# Side-chain substitutions in a nanobody against a staphylococcal DUF1542 protein

A binder at this site must cover a largely helical surface on which alanines and other nonpolar residues lie among lysines and glutamates. The chemical problem is to bury the nonpolar patches without leaving nearby charges deprived of both water and a partner. The target is a DUF1542 domain-containing protein from Staphylococcus haemolyticus, possibly a single domain of it, and the binder is a 118-residue nanobody (VHH). All structures and binding effects described here are computed predictions, not measurements.

Target sequence: MQPAVVKKDQAKAEIDNVAQAKKAEIDRNSNATEEEKVAAKSKVDEAATTIKQAIDKAVNNSEVDNAIDVGKTAINNIEADNSAKSKAIKHLQELVKQQMTKIEF

Starting nanobody: QVQLVQSGGGLVQAGGSLRLSCAASVRLFGLYDMGWYRQAPGKQRELVADINIFASPNYADSGKGRFTISRDNAKNTVYLQMNRLKPEDTAVYYCHAGPLVNRKQSAWGQGTQVTVSS

The two are predicted to dock like this:
Amino acid sequence: MQPAVVKKDQAKAEIDNVAQAKKAEIDRNSNATEEEKVAAKSKVDEAATTIKQAIDKAVNNSEVDNAIDVGKTAINNIEADNSAKSKAIKHLQELVKQQMTKIEF
Amino acid sequence: QVQLVQSGGGLVQAGGSLRLSCAASVRLFGLYDMGWYRQAPGKQRELVADINIFASPNYADSGKGRFTISRDNAKNTVYLQMNRLKPEDTAVYYCHAGPLVNRKQSAWGQGTQVTVSS
């Protein structure tokens, strides 16, 4: 069991590692313009900042773990281009939300 | 437990505007995706707009260009600004809190009636 301060530092480092890996992936995307790459990397940086702020506010290890899971998912879903794959991912996410409203009734 | 309290509905003439508010009683509100849904009589509840933890909005076609979702994480509140309202927008509007990823609980607000007269 790690002290809460050590776990938060490790969680922030993990988010930074995920963000850096995603930015490298964005730079390798031959389907994206340079302008699209810059915009996508800016979104990755904003996402990392948001998640690290949530980690700072966490009061237990479960909340830290939840912030990490949310952050990894959100960062990995950032895309640099308007490819059919990126549009399909967004469309599927919208359909899932609509199905969730039917289940929760 | 997540509790959502809505305000801001009512009766308005076509072409008018309303702003809906939803205050959440949760820890770490910034980790929740928030949304607005609506249900007209005889119809299924449908998504109107949602906004993720990074304040990136998504809009259903029915309100695109007329509706704006926003969030204020300092106040644990999500808003829906509805402009150029049409009679077809008449419905009960529901706030929803639910993370995009695998959280066990989501929550619905109590609903607020929006009525748009022609």
């Amino acid at each position: 069991m790690q002290p809460a301060v050590v776990k938060k530092d490790q969680a922030k480092a993990e988010i930074d590692n995920v963000a850096q890996a995603k930015k490298a992936e964005i730079d390798r995307n031959s389907n994206a313009t340079e302008e699209e790459k810059v915009a996508a990397k800016s979104k990755v940086d904003e996402a990392a900042t948001t998640i690290k702020q949530a980690i700072d506010k966490a009061v237990n290890n479960s909340e830290v773990d939840n912030a990490i899971d949310v952050g990894k998912t959100a960062i990995n879903n950032i895309e640099a281009d308007n490819s059919a794959k990126s549009k399909a991912i967004k469309h599927l996410q919208e359909l899932v939300k609509q199905q969730m409203t039917k289940i929760e009734f | 437990q997540v509790q959502l309290v809505q305000s801001g509905g009512g009766l308005v003439q076509a072409g008018g505007s309303l702003r809906l508010s939803c205050a959440a009683s949760v820890r770490l509100f910034g980790l929740y995706d928030m949304g607005w849904y609506r249900q007209a009589p005889g119809k299924q509840r449908e998504l109107v707009a949602d906004i993720n933890i990074f304040a990136s909005p998504n809009y259903a076609d029915s309100g695109k260009g007329r509706f704006t979702i926003s969030r204020d994480n300092a106040k644990n509140t999500v808003y829906l600004q509805m402009n150029r309202l049409k009679p077809e927008d008449t419905a009960v509007y529901y706030c929803h809190a639910g993370p995009l990823v695998n959280r066990k609980q989501s929550a619905w607000g109590q609903g607020t009636q929006v009525t748009v007269s022609s």

Residues are numbered sequentially along each chain, not by an antibody scheme. In the starting model, the binder's CDR1 lies near target Lys57 and Glu63, CDR2 reaches target Ala47 and Lys97, CDR3 touches target Thr73, and the framework meets the target's C-terminal end. Each mutant is made from, and compared with, the best design so far, called the incumbent.

## 1. p.Asn58Gln in CDR2

Binder Asn58 only grazes target Glu94. When p.Asn58Gln is modeled, the stability of the complex is essentially unaffected. The longer amide makes the same marginal contact. Elsewhere, binder Arg103 gains contact with target Glu104 while binder Val101 leaves target Thr73. An extra methylene apparently offers little here, and the starting design remains the incumbent.

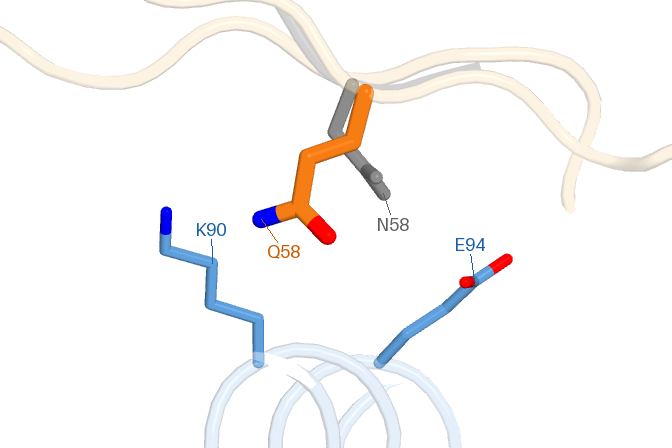
The p.Asn58Gln substitution near target Lys90 and Glu94, with the old side chain in gray, the new one in orange and target residues in blue. These views use one predicted model apiece and draw its polar contacts as dashes; some don't hold up in repeat predictions, and the text doesn't count them.

## 2. p.Phe54Met in CDR2

Binder Phe54 rests against target Ala47, Thr50 and Ala74. The predicted effect of p.Phe54Met is strongly favorable for binding. Methionine keeps Ala47 and exchanges the other contacts for target Lys43, Glu46 and Ile78. Neighboring binder Ile53 now packs against target Ile51 and Ala74, and binder Trp108 against target Glu104.

A flexible, unbranched side chain can probably follow the helical surface better than a rigid ring, letting the adjacent isoleucine settle in as well. This mutant becomes the incumbent.

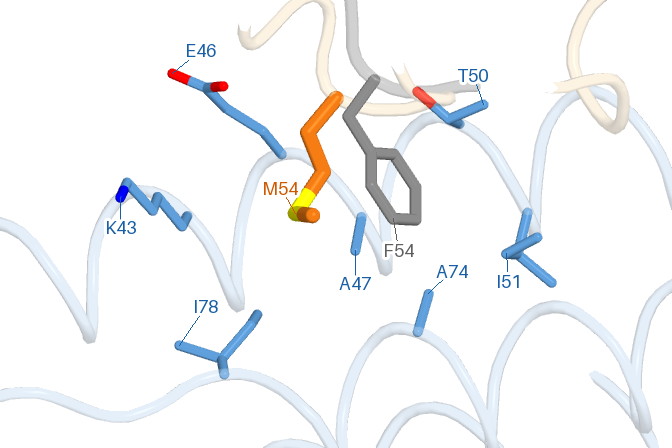
The p.Phe54Met substitution among target Lys43, Glu46, Ala47, Thr50, Ala74 and Ile78.

## 3. p.Leu31Val in CDR1

Binder Leu31 covers a nonpolar patch formed by target Ala54, Ala67 and Val70. Bearing p.Leu31Val, the binder is predicted to hold the target less strongly. Valine retains Ala67 and Val70 but no longer reaches Ala54, and a new contact between binder Ile53 and target Val70 does not compensate. The shorter side chain probably leaves the patch underfilled, and Leu31 stays.

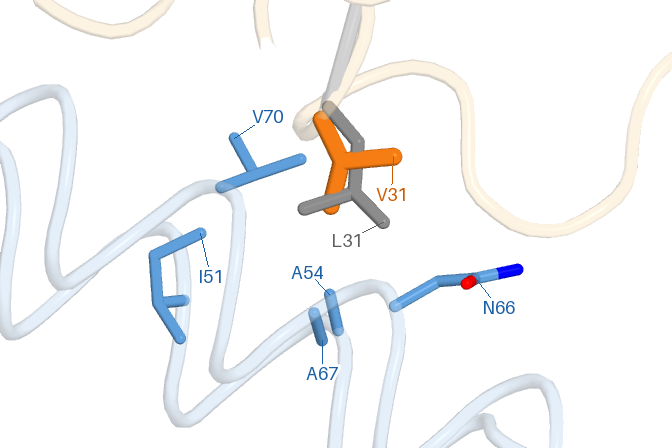
The p.Leu31Val substitution facing target Ile51, Ala54, Ala67 and Val70.

## 4. p.Leu100Ile in CDR3

Binder Leu100 lies against target Val70 and Thr73. The p.Leu100Ile mutant is probably indistinguishable from the incumbent in predicted binding. Isoleucine, which branches closer to the backbone, keeps Thr73 and loses Val70. That contact seems to contribute little, and the substitution is not carried forward.

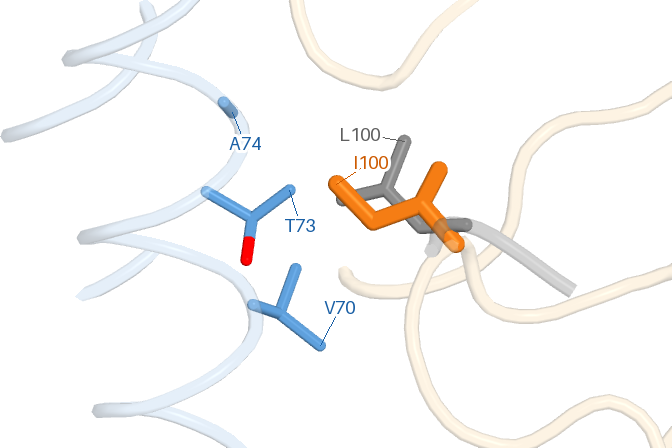
The p.Leu100Ile substitution beside target Val70, Thr73 and Ala74.

## 5. p.Ile53Phe in CDR2

In the incumbent, binder Ile53 contacts target Ile51 and Ala74. The computed effect of p.Ile53Phe on binding is unfavorable. The ring keeps those partners and adds target Thr50 and Val70, but binder Met54 loses target Ile78 and binder Trp108 no longer packs against target Glu104. The added bulk may displace the neighboring methionine, so that a wider footprint at one position comes at the expense of the overall fit. Ile53 is retained.

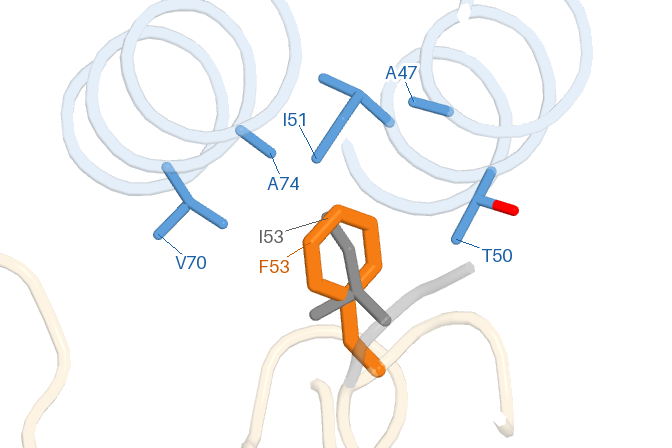
The p.Ile53Phe substitution against target Thr50, Ile51, Val70 and Ala74.

## 6. p.Leu31Arg in CDR1

Here arginine replaces the binder leucine that sits on target Ala54, Ala67 and Val70. Swapped into the incumbent, p.Leu31Arg severely impairs predicted binding. The mutant cannot be placed reliably on the target, so its contacts are unknown. A long, charged side chain would plausibly be costly to bury on this nonpolar patch. Together with the valine result, this suggests a need for both hydrophobicity and leucine-like size. The incumbent stands.

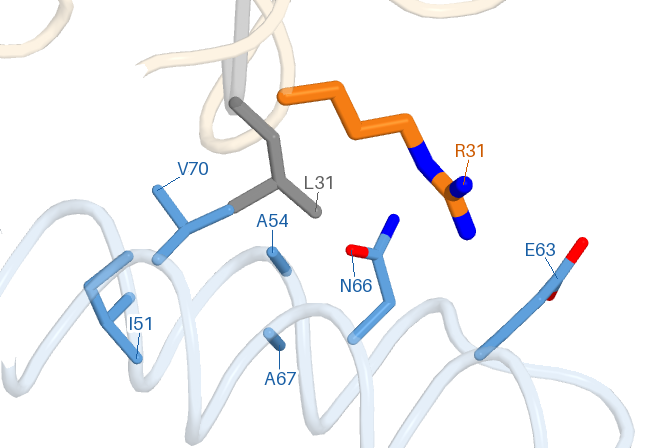
The p.Leu31Arg mutant laid onto the earlier design's pose, near target Ala54, Glu63, Ala67 and Val70.

## 7. p.Val101Tyr in CDR3

Binder Val101 has no persistent target contact in the incumbent. With p.Val101Tyr, the modeled complex is about as stable as before. Tyrosine reaches target Thr73, and binder Tyr94 gains contact with target Phe105. However, binder Ser106 and Trp108 lose their hydrogen bonds to target Glu104, and Trp108 also stops packing against it. Gains and losses may cancel, and the substitution is not adopted.

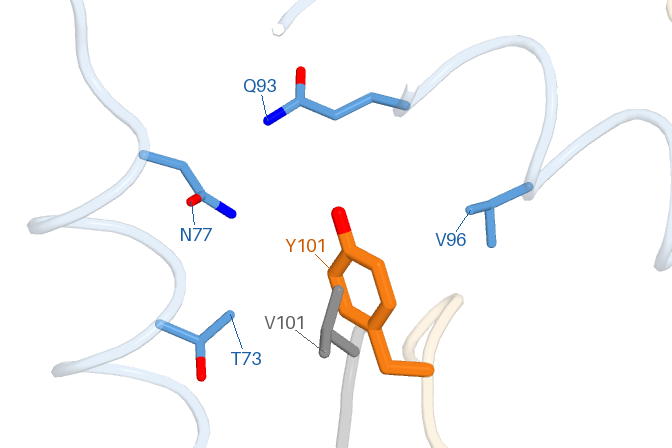
The p.Val101Tyr substitution near target Thr73, Asn77, Gln93 and Val96.

## 8. p.Ser106Phe in CDR3

Binder Ser106 forms a hydrogen bond with target Glu104. In the prediction, p.Ser106Phe is neutral for binding. Phenylalanine lies against the same glutamate without the hydrogen bond. Either the packing makes up for the bond or neither matters much, as is common where water competes for polar groups. Ser106 stays.

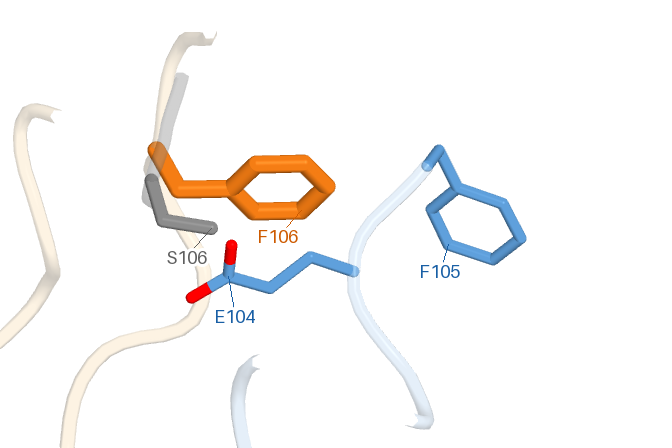
The p.Ser106Phe substitution beside target Glu104 and Phe105.

## 9. p.Leu100Ser in CDR3

A small polar residue now replaces binder Leu100, which touches target Val70 and Thr73. Carrying p.Leu100Ser, the binder is expected to bind with roughly unchanged strength. Serine makes no lasting target contact. Binder Asp50 also stops packing against target Lys97, and binder Trp108 disengages from target Glu104. The contacts alone do not explain why these losses are tolerated, but the serine and isoleucine results both suggest that position 100 contributes little. The incumbent is unchanged.

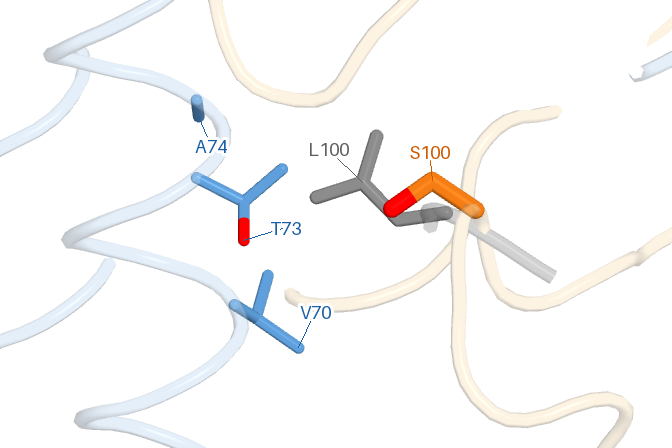
The p.Leu100Ser substitution near target Val70, Thr73 and Ala74.

## 10. p.Gly30Glu in CDR1

Binder Gly30, lacking a side chain, just brushes target Thr50. The p.Gly30Glu mutant is predicted to bind more tightly than the incumbent. Glutamate packs against target Thr50 and Ala54 and forms a salt bridge with target Lys57, although binder Trp108 gives up its packing against target Glu104.

The gain probably reflects both parts of the side chain: its methylenes cover helix surface while its carboxylate pairs with the lysine. This mutant, carrying p.Gly30Glu/p.Phe54Met, becomes the incumbent.

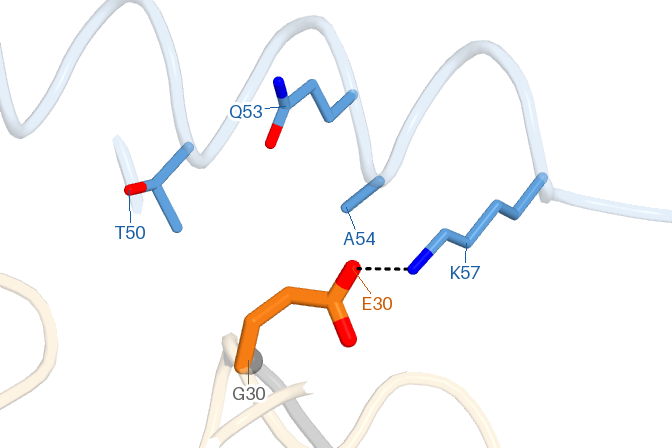
The p.Gly30Glu substitution alongside target Thr50, Gln53, Ala54 and Lys57.

## 11. p.Leu28Tyr in CDR1

Binder Leu28 nestles against target Ala54, Lys57 and Glu63. The modeled effect of p.Leu28Tyr on binding is strongly unfavorable. No dependable bound arrangement emerges, so any explanation is tentative. A large, rigid ring may not fit the space that leucine occupies between the lysine and glutamate side chains. Leu28 is kept.

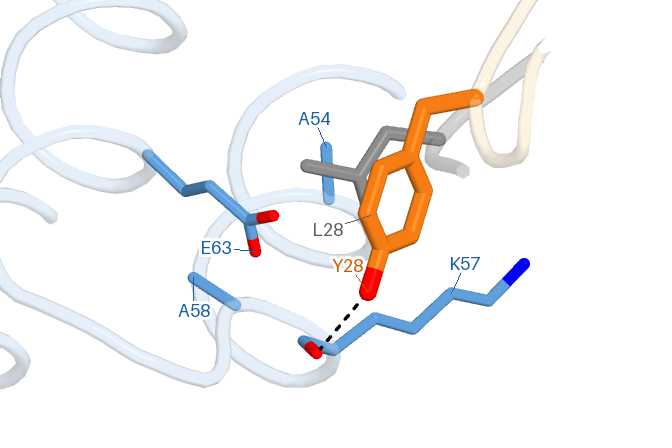
The p.Leu28Tyr substitution with target Ala54, Lys57, Ala58 and Glu63.

## 12. p.Ser56Thr in CDR2

Binder Ser56 is hydrogen-bonded to target Lys43. Introduced into the incumbent, p.Ser56Thr does not appreciably alter predicted binding. Threonine still has a hydroxyl but makes only glancing contact with the lysine. The hydrogen bond therefore appears to be worth little, and the substitution is not carried forward.

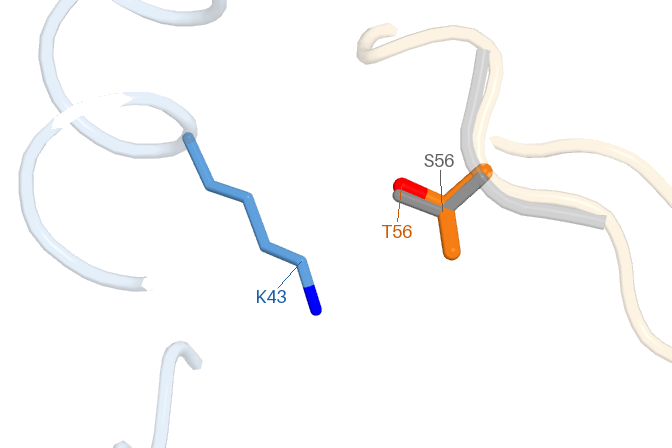
The p.Ser56Thr substitution next to target Lys43.

## 13. p.Leu28Met in CDR1

This substitution keeps binder position 28 nonpolar but removes the branch of the leucine that contacts target Ala54, Lys57 and Glu63. When p.Leu28Met is modeled, the complex is greatly destabilized. Methionine keeps Ala54 and Glu63 but trades Lys57 for target Ala58, and binder Arg27 loses its packing against Glu63. New packing of binder Glu30 on target Lys57 and binder Arg45 on target Thr101 does not offset the change.

Since tyrosine also fares badly, the site probably depends on leucine's compact, branched shape, which may help position Arg27. The incumbent stands.

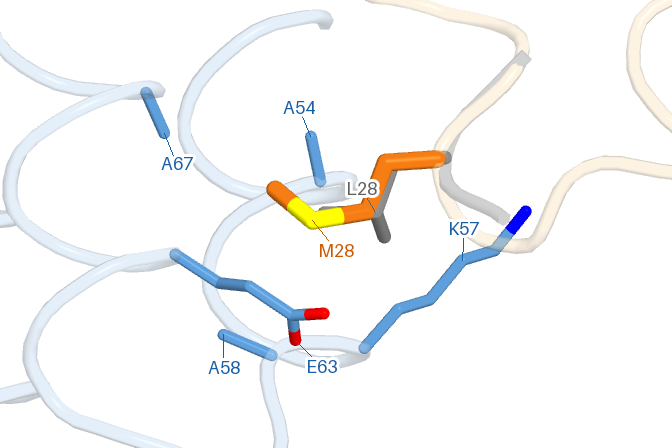
The p.Leu28Met substitution among target Ala54, Lys57, Ala58, Glu63 and Ala67.

## 14. p.Arg103Lys in CDR3

Binder Arg103 leans on target Asn66. The computed effect of the charge-preserving p.Arg103Lys substitution is neutral. Lysine finds no stable partner on the target, and binder Arg45 loses contact with target Phe105. Neither lost contact seems important on its own, and Arg103 stays.

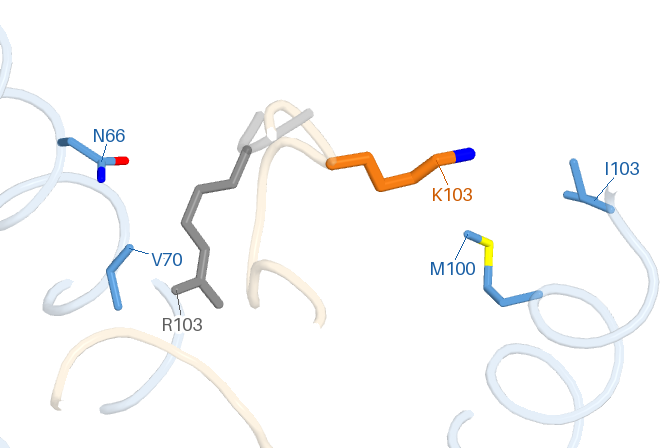
The p.Arg103Lys substitution near target Asn66, Val70, Met100 and Ile103.

## 15. p.Arg27Lys in CDR1

Binder Arg27 forms a salt bridge with target Glu63, donates a hydrogen bond to the backbone of target Lys57, and packs against target Val59 and Glu63. With p.Arg27Lys, the binder is predicted to bind far less strongly. Lysine only skims Val59 and Glu63, making neither the salt bridge nor the hydrogen bond, while binder Glu30 gains packing against target Lys57.

Positive charge alone appears insufficient. Arginine's longer reach and flat guanidinium group probably let it engage a carboxylate and a backbone carbonyl at once. Arg27 is retained.

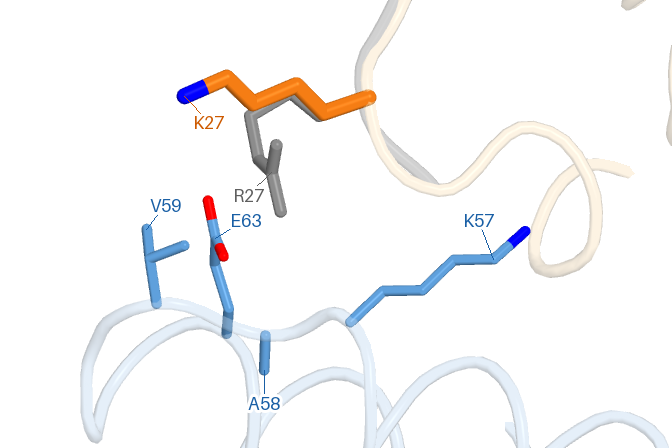
The p.Arg27Lys substitution near target Lys57, Ala58, Val59 and Glu63.

## 16. p.Arg27Tyr in CDR1

Tyrosine puts a flat, neutral group in place of the binder arginine that links target Lys57, Val59 and Glu63. In predicted binding, the p.Arg27Tyr mutant is probably much looser than the incumbent. Its position on the target is too uncertain for contacts to be assigned. A phenol cannot form the salt bridge and is unlikely to reproduce arginine's hydrogen-bond geometry. The substitution is discarded.

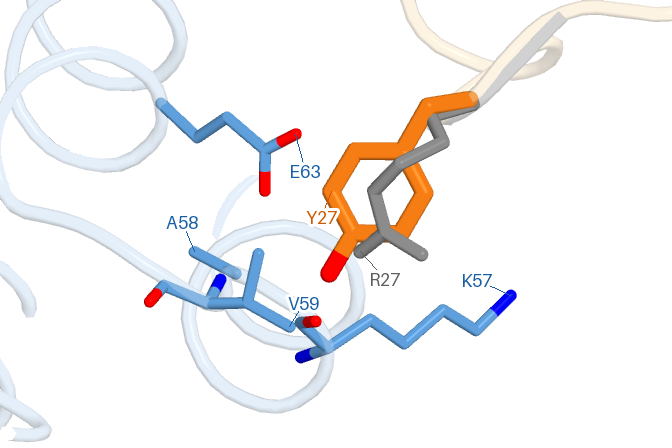
The p.Arg27Tyr mutant laid onto the earlier design's pose, near target Lys57, Ala58, Val59 and Glu63.

## 17. p.Asp50Gln in CDR2

Binder Asp50 packs against target Lys97 and forms a salt bridge with it. The predicted effect of p.Asp50Gln on binding is unfavorable. The neutral amide has no consistent target contact. Binder Tyr37, Arg45 and Ser106 also lose their respective contacts with target Thr101, Phe105 and Glu104, although binder Glu30 gains packing against target Lys57. The ion pair may help hold the target's C-terminal segment against the nanobody, though glutamine changes length as well as charge. Asp50 stays.

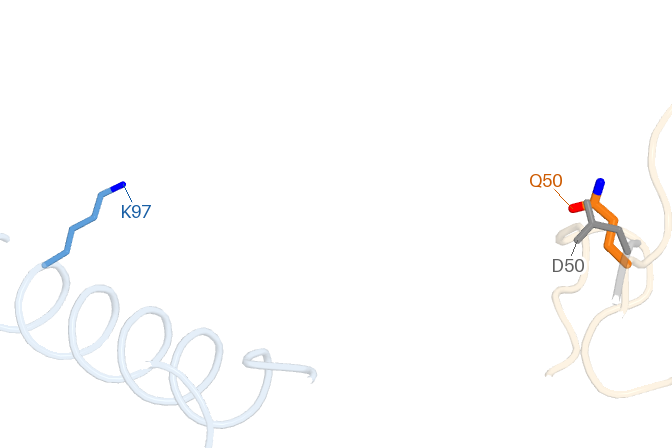
The p.Asp50Gln substitution opposite target Lys97.

## 18. p.Arg27Asn in CDR1

A short amide replaces binder Arg27, the partner of target Glu63, Val59 and the Lys57 backbone. Placed in the incumbent, p.Arg27Asn sharply impairs modeled binding. Asparagine hydrogen-bonds to Glu63 but makes none of arginine's other interactions. Binder Leu28 gains contact with target Ala58, and binder Trp108 loses target Phe105. A neutral hydrogen bond apparently cannot replace the charged network, and the incumbent is kept.

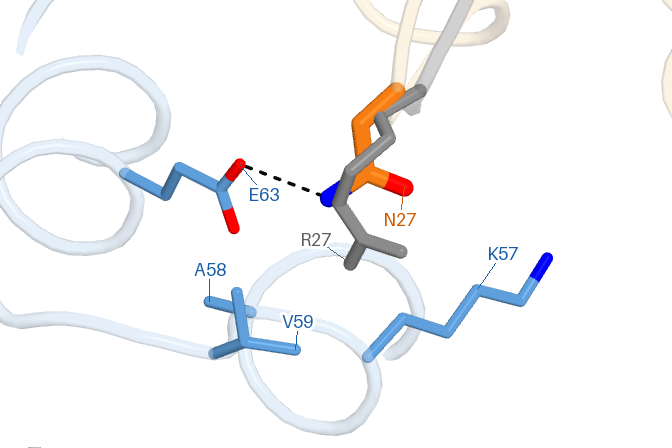
The p.Arg27Asn substitution near target Lys57, Ala58, Val59 and Glu63.

## 19. p.Arg27Gly in CDR1

Glycine removes the side chain through which binder Arg27 engages target Lys57, Val59 and Glu63. When p.Arg27Gly is modeled, the complex is strongly destabilized. Position 27 no longer holds any steady contact, and added packing of binder Leu28 on target Ala58 and binder Glu30 on target Lys57 does not make up for it. As with lysine, tyrosine and asparagine, the likely cause is the loss of arginine's combined charge, reach and hydrogen bonding. Arg27 remains.

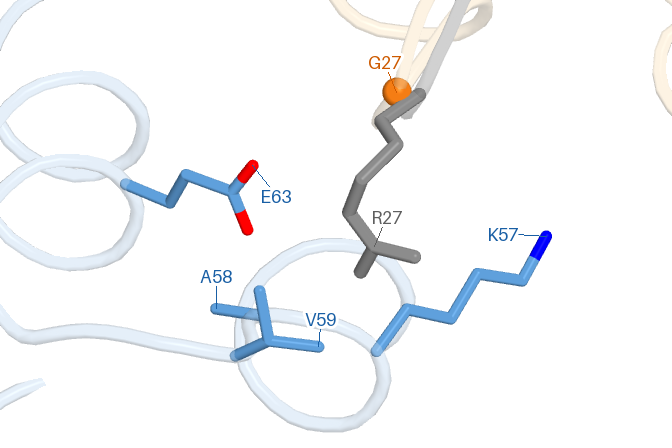
The p.Arg27Gly substitution near target Lys57, Ala58, Val59 and Glu63.

## The resulting design

The best design overall is p.Gly30Glu/p.Phe54Met. It is predicted to bind far better than the starting nanobody, although confidence in its modeled interface is only moderate.

Final sequence: QVQLVQSGGGLVQAGGSLRLSCAASVRLFELYDMGWYRQAPGKQRELVADINIMASPNYADSGKGRFTISRDNAKNTVYLQMNRLKPEDTAVYYCHAGPLVNRKQSAWGQGTQVTVSS

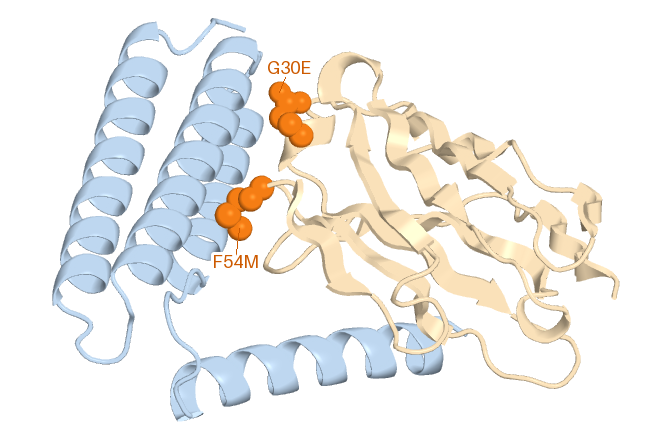
The whole final complex, with the target in pale blue, the binder in pale orange and the substituted side chains Glu30 and Met54 as orange spheres.

## What the predictions favor at this site

CDR1 appears to carry much of the interface. The predictions favor arginine at binder position 27, bridging target Glu63 and the Lys57 backbone, and glutamate at position 30, paired with the Lys57 side chain. They favor leucine at position 28, against target Ala54, Lys57 and Glu63, and at position 31, over target Ala54, Ala67 and Val70.

In CDR2, they favor aliphatic packing, with isoleucine at binder position 53 against target Ile51, Val70 and Ala74, and methionine at position 54 against target Lys43, Ala47 and Ile78. Aspartate at position 50 supplies a partner for target Lys97. Binder positions 56 and 58 and the tested CDR3 positions 100, 101, 103 and 106 tolerate the substitutions tried without predicted gain. The framework residues were not varied.

The models argue against aromatic rings at binder positions 27, 28, 53 and 54, a shorter or charged side chain at 31, and a neutral amide at 50. They also caution against seemingly conservative exchanges in CDR1, where lysine for Arg27 and methionine for Leu28 each bring a large loss in predicted binding.